Q: How does an antibody grip a site made mostly of alanine, proline, glycine and valine, with few charged side chains?

A: Such a surface offers small nonpolar patches and the polar groups of its backbone, so a binder has to match its shape closely and place its hydrogen bonds well. Every structure and outcome here is a computed view of the interface, with no laboratory measurement behind it.

Q: The target is a cupin domain-containing protein from Actinomycetes, possibly just one domain of it: MTQHVPLADTRAVATPAATMRTYAAPSTAPGLPLAVWRTELPAGSAGPLHRIDVDHVVVVVQGTLVAEVDGVRSELPAGDGIVLPAGRPRRLAAGPGADVVTLTSALPGSQAQVGDGDPVAVPWAS

The starting binder is an antibody Fv: VH: QVQLVQSGAEVKKPGASVKVSCKASGYTSEDDPMHWVRQAPGQGLEWIGYIRPYNGYAYYNQKFKNRVTMTRDTSTSTAYMELSRLRSEDTAVYYCARSKYYPFRPGKVEYIWGQGTTLTVSS VL: DIQMTQSPSSLSASVGDRVTITCKASQSLLKGGTIFFNWYQQKPGKAPKLLIYAASNLASGVPSRFSGSGSGTDFTLTISPVQAEDFATYYCQQSLQRPYTFGAGTKLELK

In silico complex, binder last:
Amino acid sequence: MTQHVPLADTRAVATPAATMRTYAAPSTAPGLPLAVWRTELPAGSAGPLHRIDVDHVVVVVQGTLVAEVDGVRSELPAGDGIVLPAGRPRRLAAGPGADVVTLTSALPGSQAQVGDGDPVAVPWAS
Amino acid sequence: QVQLVQSGAEVKKPGASVKVSCKASGYTSEDDPMHWVRQAPGQGLEWIGYIRPYNGYAYYNQKFKNRVTMTRDTSTSTAYMELSRLRSEDTAVYYCARSKYYPFRPGKVEYIWGQGTTLTVSS
Amino acid sequence: DIQMTQSPSSLSASVGDRVTITCKASQSLLKGGTIFFNWYQQKPGKAPKLLIYAASNLASGVPSRFSGSGSGTDFTLTISPVQAEDFATYYCQQSLQRPYTFGAGTKLELK
């Protein structure tokens, strides 16, 4: 029922652009209707342009997040949040000056799509 | 299919600068970084840095900081590397390499390399 | 910077042999379930070619006689059986931490 999830014990998935650490997902909290993860973006890194099949709510914990949604660029300082609607193309990046840390919540079991490729399960939200 | 075609061989004197181009033919994503790697005669490979076409962000190996600049022109699908204050030790073949990575399939990567550009620095 | 120590610096083999090349990283290359380690092949006068990514996965078009293993600091590339087209120089590389770094190379020569 109650589950303390220390940051050091989170399930981590790393890509060349970022590290994602999962606090809750179907694999760690079965039946919970929510997935929550931390994303660590090194300074100057950028994720891909992609779509997700569920809404994401992203809160910036550290640094300034650069978000591009439907071609519209926003810069979000620590403390700010952004709602990324399902199906809308998005890219998340860190500027050159500092690492970015975010927390993201979403409905569990989401899939991502890059370009015209096949949808794939989002590993940190599964 | 993607090919990378680099500019031709260069001969320079110490203290000069060189700008090498790398043009991609075929489809490439703005998300796919362009790396630059050099190889001195008879030596191994040395990573210089990369540029991300999406936003022009470049990261340089500190060994080359203040002497290297990477840029790109997305309208022509061309990346550039400029190396200034040349020394004889900069004599090498310079390669561009485009990485395609799969952000939702961690660890998967593909590379396409240019043919190399020979730079000779001599007085 | 992460140091990559590759051995041997050269070796000789006949077609049909089994050869093993090793590479040691100065720190673990495993992060978040991903291994940031690659093998490349380079023939004289040519650009390097990716052989193996994430320590053990064959790149597209690479024949199954190539295999890789390792998960922390110690990595191996195995070629069995060696073919005539395999005489080349092999490089390991880490891509965990910028600047990315390569081993010094292993030259595989026909004997």

How do we tell their residues apart?

A: Binder residues carry VH or VL, and the rest belong to the target. Numbering runs sequentially along each chain and follows no antibody scheme.

Q: What does VH Asp31→Thr do to the starting design?

A: This CDR-H1 aspartate forms a salt bridge with Arg91, hydrogen-bonds to the Leu49 backbone and rests against Pro48. With threonine, predicted affinity falls, and the start remains the running best. No reliable pose emerges, but a neutral side chain cannot replace the charge pairing, which is the likely cost.

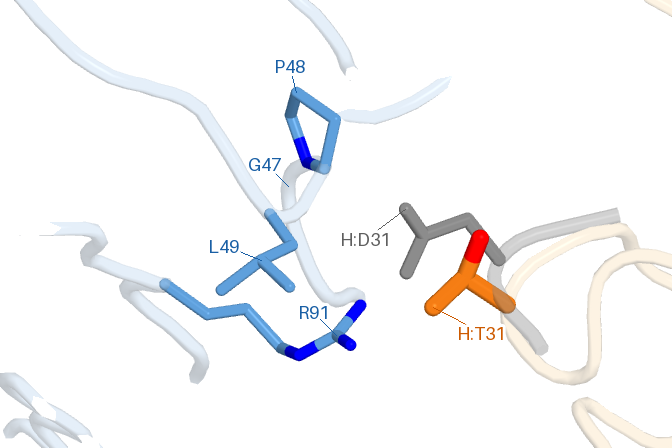
VH Asp31→Thr, overlaid on the earlier pose, with the old side chain gray, the new one orange, and target residues including Pro48, Leu49 and Arg91 blue. These views use one predicted model apiece and draw its polar contacts as dashes; the description keeps to bonds found in a majority of the models.

Q: And VH Pro103→Tyr, in CDR-H3?

A: The proline lies against Pro48. Predicted affinity holds about level, and the substitution is not kept. Tyrosine still meets Pro48 and also reaches Thr15, Ala17, Ala18, Gly47 and Trp124. The contacts do not explain why that brings no gain; perhaps losing proline's rigidity offsets it.

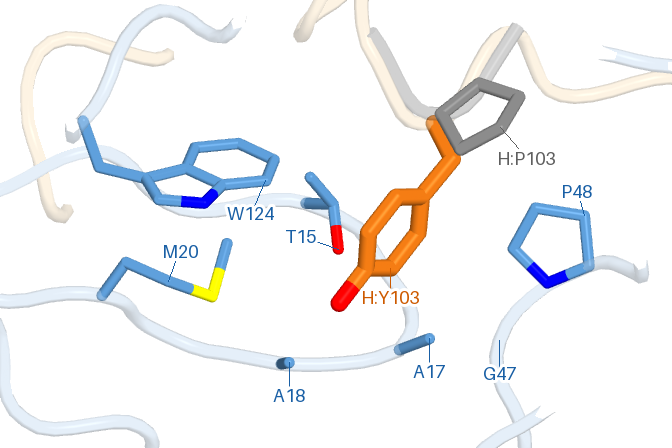
VH Pro103→Tyr among Thr15, Ala17, Pro48 and Trp124.

Q: What about VH Tyr57→Lys?

A: This CDR-H2 ring leans on Gly44 and Pro96. Predicted affinity falls, so tyrosine stays. The binder cannot be placed with confidence, but a flexible, charged chain is plausibly a poor replacement for a flat ring against glycine and proline.

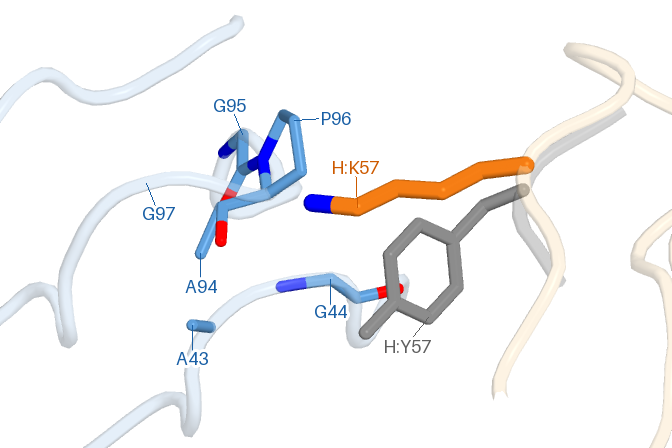
VH Tyr57→Lys, overlaid on the earlier pose, near Gly44 and Pro96.

Q: In CDR-L1, how does VL Lys31→Phe fare?

A: The lysine only grazes Ala14 and Thr19. The design is set aside because predicted affinity falls. Its pose is uncertain, so it is only a guess that a bulky ring fits badly beside this stretch of the target.

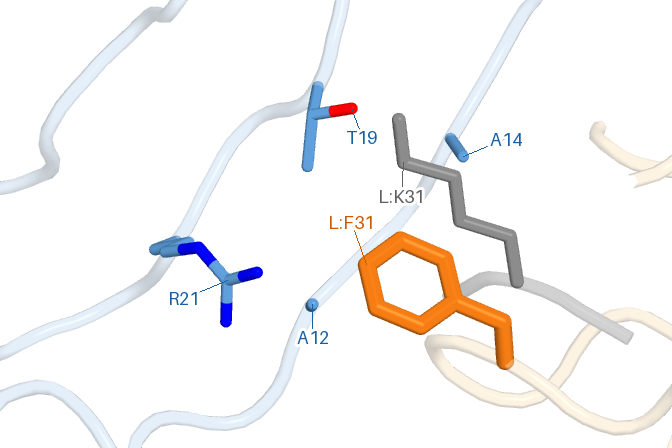
VL Lys31→Phe with Ala12, Ala14, Thr19 and Arg21.

Q: Suppose VH Asp31→Val comes together with VL Arg98→Ile?

A: The aspartate engages Arg91, Leu49 and Pro48, while the CDR-L3 arginine just brushes Ala43. Predicted affinity falls sharply, and neither is kept. There is no dependable structure to inspect. Losing the salt bridge again is a reasonable suspect, though the VL substitution may share the blame.

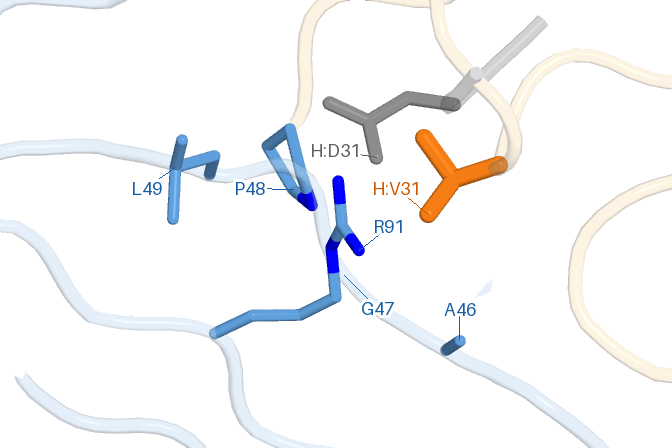
VH Asp31→Val beside Pro48, Leu49 and Arg91.

Q: What comes of VL Phe36→Tyr?

A: The phenylalanine, in CDR-L1, sits against Ala14 and Thr15. Predicted affinity rises, making this design the running best. Tyrosine keeps the Ala14 contact and hydrogen-bonds to that residue's backbone, while VL Gly32 gains a backbone-to-backbone bond with Ala12. The added hydroxyl probably suits this strand because alanine offers polar partners only through its main chain.

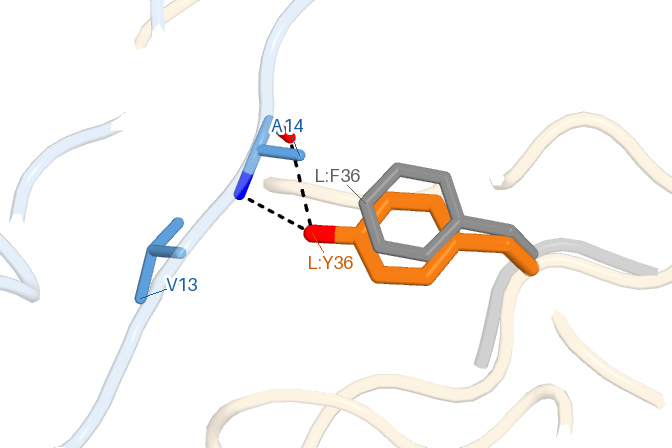
VL Phe36→Tyr beside Val13 and Ala14, with the old binder overlaid on the new pose.

Q: From there, what about VH Phe104→Ile with VL Lys31→Ser?

A: The CDR-H3 phenylalanine nestles among His50, Ala112, Val114, Val120, Val122, Pro123 and Trp124. The lysine now lies against Ala12 and Ala14, close to the similarly charged Arg21. There is a large fall in predicted affinity, and the pair is dropped. No clear pose results. Taking the ring out of a largely nonpolar pocket looks costly, but this design cannot separate the two substitutions.

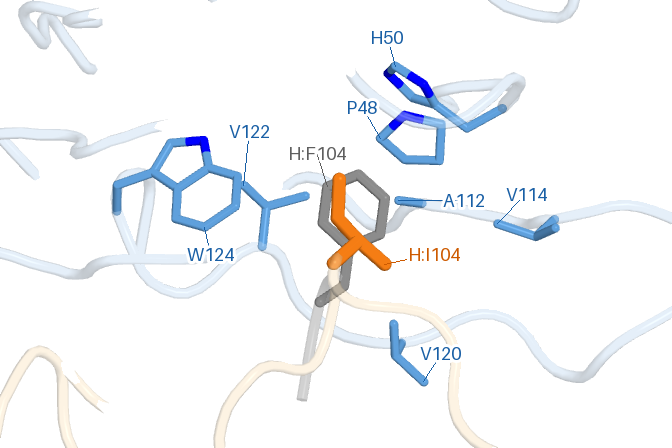
VH Phe104→Ile amid His50, Val114, Val120, Val122 and Trp124.

Q: And VL Lys31→Ser paired with VH Pro53→Gly?

A: The lysine has those same neighbors, and the CDR-H2 proline makes no lasting contact with the target. This time predicted affinity rises, and both join the running best. Serine hydrogen-bonds to the Ala12 backbone, glycine finds no steady partner, and VH Tyr50 comes to rest on Pro16. Serine may relieve repulsion from Arg21, and glycine may let its loop settle differently, but neither can be credited alone.

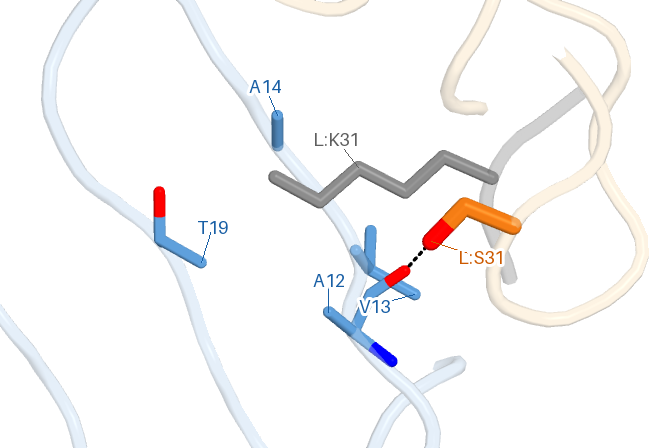
VL Lys31→Ser alongside Ala12, Val13 and Ala14.

Q: What happens with VL Tyr36→Asp?

A: The tyrosine touches Ala14 and bonds to its backbone. Predicted affinity falls steeply, leaving the running best as it is. The pose is unresolved, but aspartate is probably too short for the same bond, and it puts a charge where either ring supplies nonpolar contact.

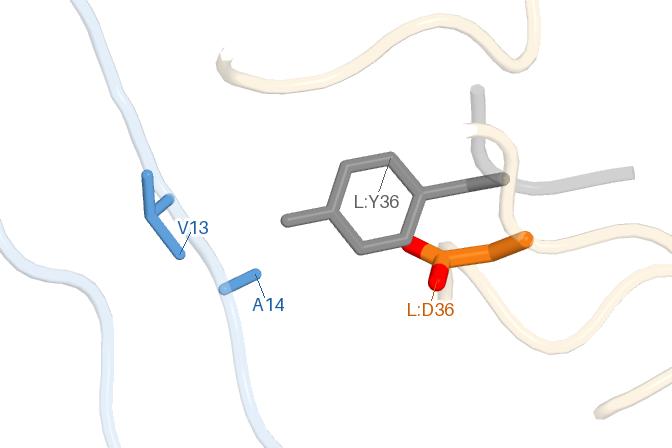
VL Tyr36→Asp next to Val13 and Ala14.

Q: How about VH Tyr101→Asp?

A: This CDR-H3 tyrosine rests on Pro16. Predicted affinity falls, and the substitution is discarded. Aspartate still touches Pro16, and VH Arg52 is no longer near the positive Arg91, so the contacts alone do not account for the loss. An aromatic face likely suits a proline ring better than a carboxylate does.

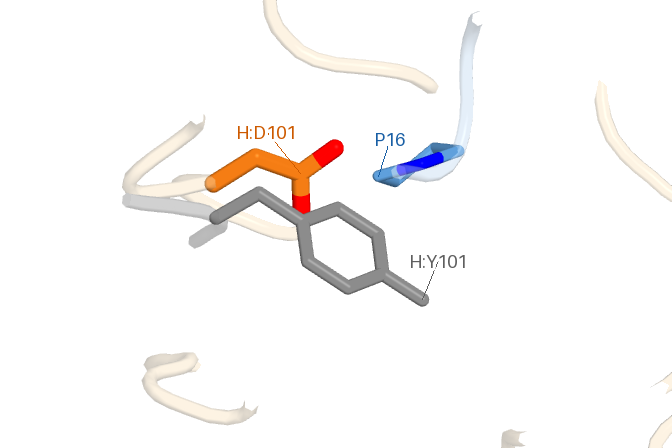
VH Tyr101→Asp with Pro16.

Q: What does VH Asp31→Gly give?

A: In the running best, the aspartate's contact is its salt bridge to Arg91. Predicted affinity falls a long way, so aspartate is retained. No trustworthy pose appears. Threonine, valine and glycine differ in shape but all lack the negative charge, which suggests that the charge matters.

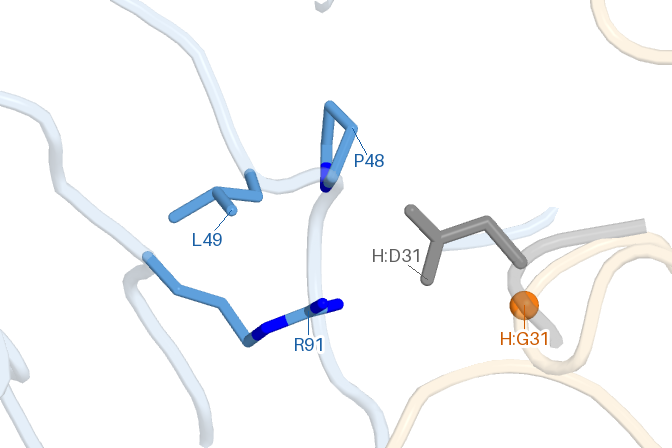
VH Asp31→Gly, overlaid on the earlier pose, near Pro48, Leu49 and Arg91.

Q: And VH Phe104→Leu by itself?

A: The ring still occupies the pocket lined by His50, Trp124 and the valines. With leucine, predicted affinity falls heavily, and phenylalanine stays. The new contacts cannot be read with confidence. Since leucine is also hydrophobic, the pocket seems to need the size or flatness of a ring, which fits the isoleucine design too.

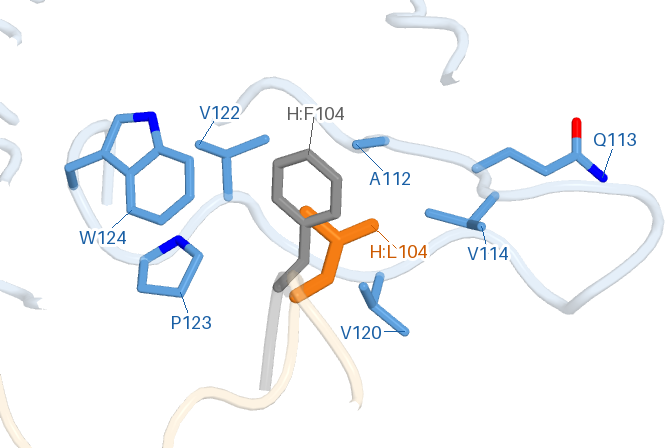
VH Phe104→Leu among Val114, Val120, Val122, Pro123 and Trp124.

Q: Where does VH Gly56→Asp lead?

A: This CDR-H2 glycine has no consistent contact with the target. Predicted affinity rises, and the design becomes the running best. Aspartate has no such contact either, but its neighbors shift. VH Arg52 meets Ala17 and leaves the vicinity of Arg91, while VH Tyr50 loses Pro16 and VH Tyr54 loses its hydrogen bond to Glu68. Any benefit looks indirect, perhaps through loop shape or local charge, and these mixed changes do not settle it.

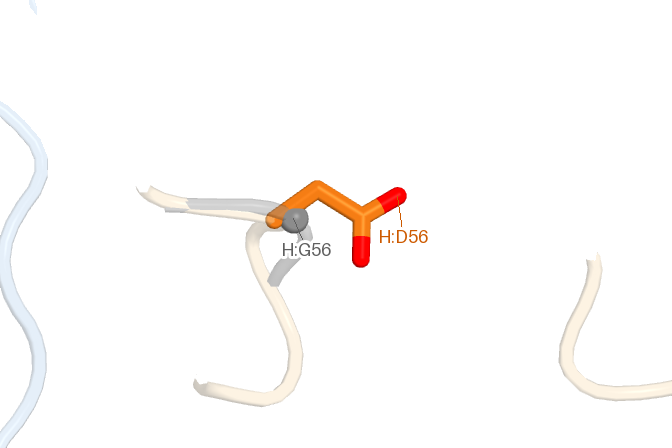
VH Gly56→Asp, with no target residue near enough to be drawn.

Q: What is the effect of VH Arg105→Thr?

A: The arginine, in CDR-H3, lies against Val120. Predicted affinity falls markedly, so the running best stands. Threonine hardly reaches Val120, and VH Arg52 loses Ala17, although hydrogen bonds return from VH Asp31 to the Leu49 backbone and from VH Tyr54 to Glu68. Arginine's long carbon stem may cover the valine in a way that a short side chain cannot.

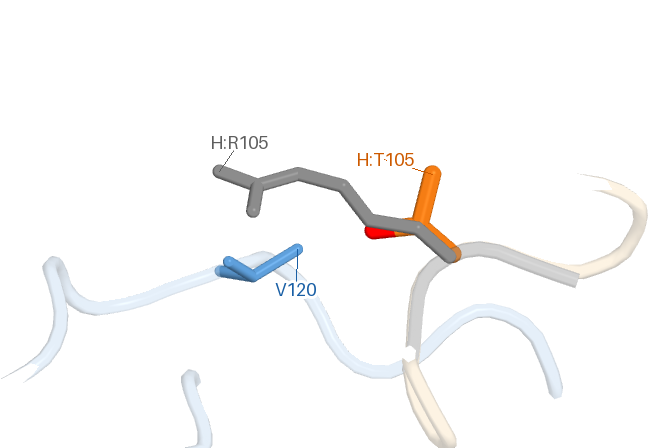
VH Arg105→Thr with Val120.

Q: What about VH Tyr57→Trp together with VL Gly32→Asp?

A: The tyrosine now lies along Pro42, Gly44 and Ser45, and the glycine shares a main-chain hydrogen bond with Ala12. Predicted affinity falls far below that of the running best, and both are left behind. No convincing pose is found. Tryptophan might crowd the target loop, or aspartate might disturb the backbone pairing; their effects cannot be told apart.

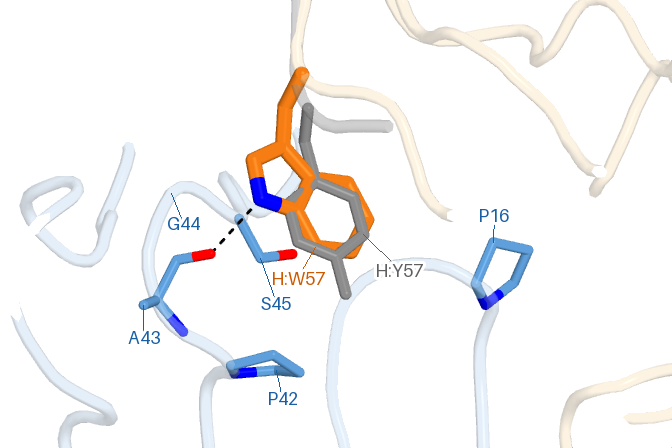
VH Tyr57→Trp near Pro42, Gly44 and Ser45.

Q: How does VH Pro33→Tyr turn out?

A: This CDR-H1 proline touches Pro16. Predicted affinity rises, and tyrosine enters the running best. It keeps the Pro16 contact, and VH Tyr50 returns there too. VH Glu30 gains a salt bridge to Arg91 and VH Asp31 regains its bond to the Leu49 backbone, while VH Arg52 leaves Ala17. The gain may reflect both aromatic packing around Pro16 and a loop that presents its acids better.

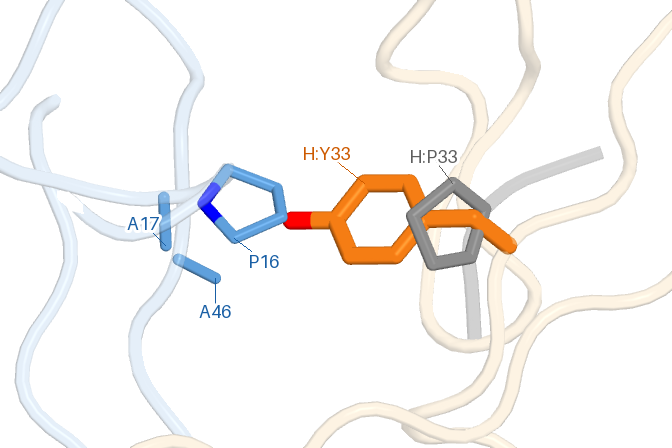
VH Pro33→Tyr with Pro16, Ala17 and Ala46.

Q: Which design is best overall?

A: That one, with predicted affinity far above the start. It carries VH Pro33→Tyr, VH Pro53→Gly, VH Gly56→Asp, VL Lys31→Ser and VL Phe36→Tyr: VH: QVQLVQSGAEVKKPGASVKVSCKASGYTSEDDYMHWVRQAPGQGLEWIGYIRGYNDYAYYNQKFKNRVTMTRDTSTSTAYMELSRLRSEDTAVYYCARSKYYPFRPGKVEYIWGQGTTLTVSS VL: DIQMTQSPSSLSASVGDRVTITCKASQSLLSGGTIYFNWYQQKPGKAPKLLIYAASNLASGVPSRFSGSGSGTDFTLTISPVQAEDFATYYCQQSLQRPYTFGAGTKLELK

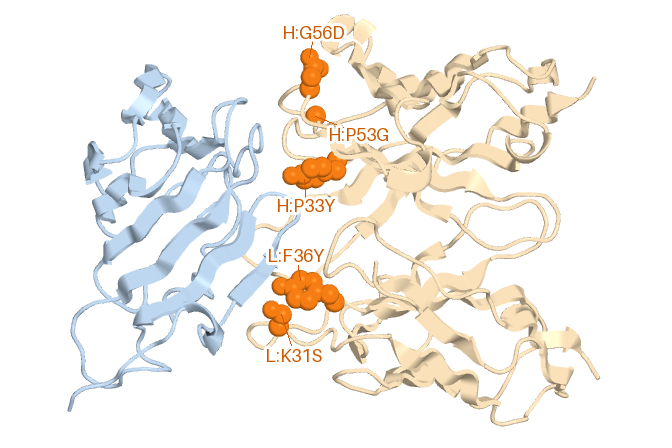
The whole final complex, with the target pale blue, the binder pale orange, and side chains that differ from the start as orange spheres.

Q: So what does this target want from a binder?

A: The predictions favor an aromatic ring, VH Phe104, in the pocket between His50 and Trp124, with the long VH Arg105 against Val120. They favor negative charge facing Arg91, from VH Asp31 with VH Glu30 alongside. Tyrosines at VH 33, 50 and 101 gather around Pro16, and another at VH 57 covers Gly44 and Ser45. Much of the polar recognition is directed at backbone: VL Ser31 and VL Gly32 bond to Ala12, and VL Tyr36 to Ala14. CDR-H2 positions that make no steady contact can matter as well.

They disfavor removing the charge at VH 31, putting a branched aliphatic side chain at VH 104, shortening VH Arg105 to threonine, placing phenylalanine at VL 31, and trading the tyrosines at VH 57, VH 101 or VL 36 for charged residues. Touching more of the target, as tyrosine does at VH 103, is not enough by itself to raise predicted affinity.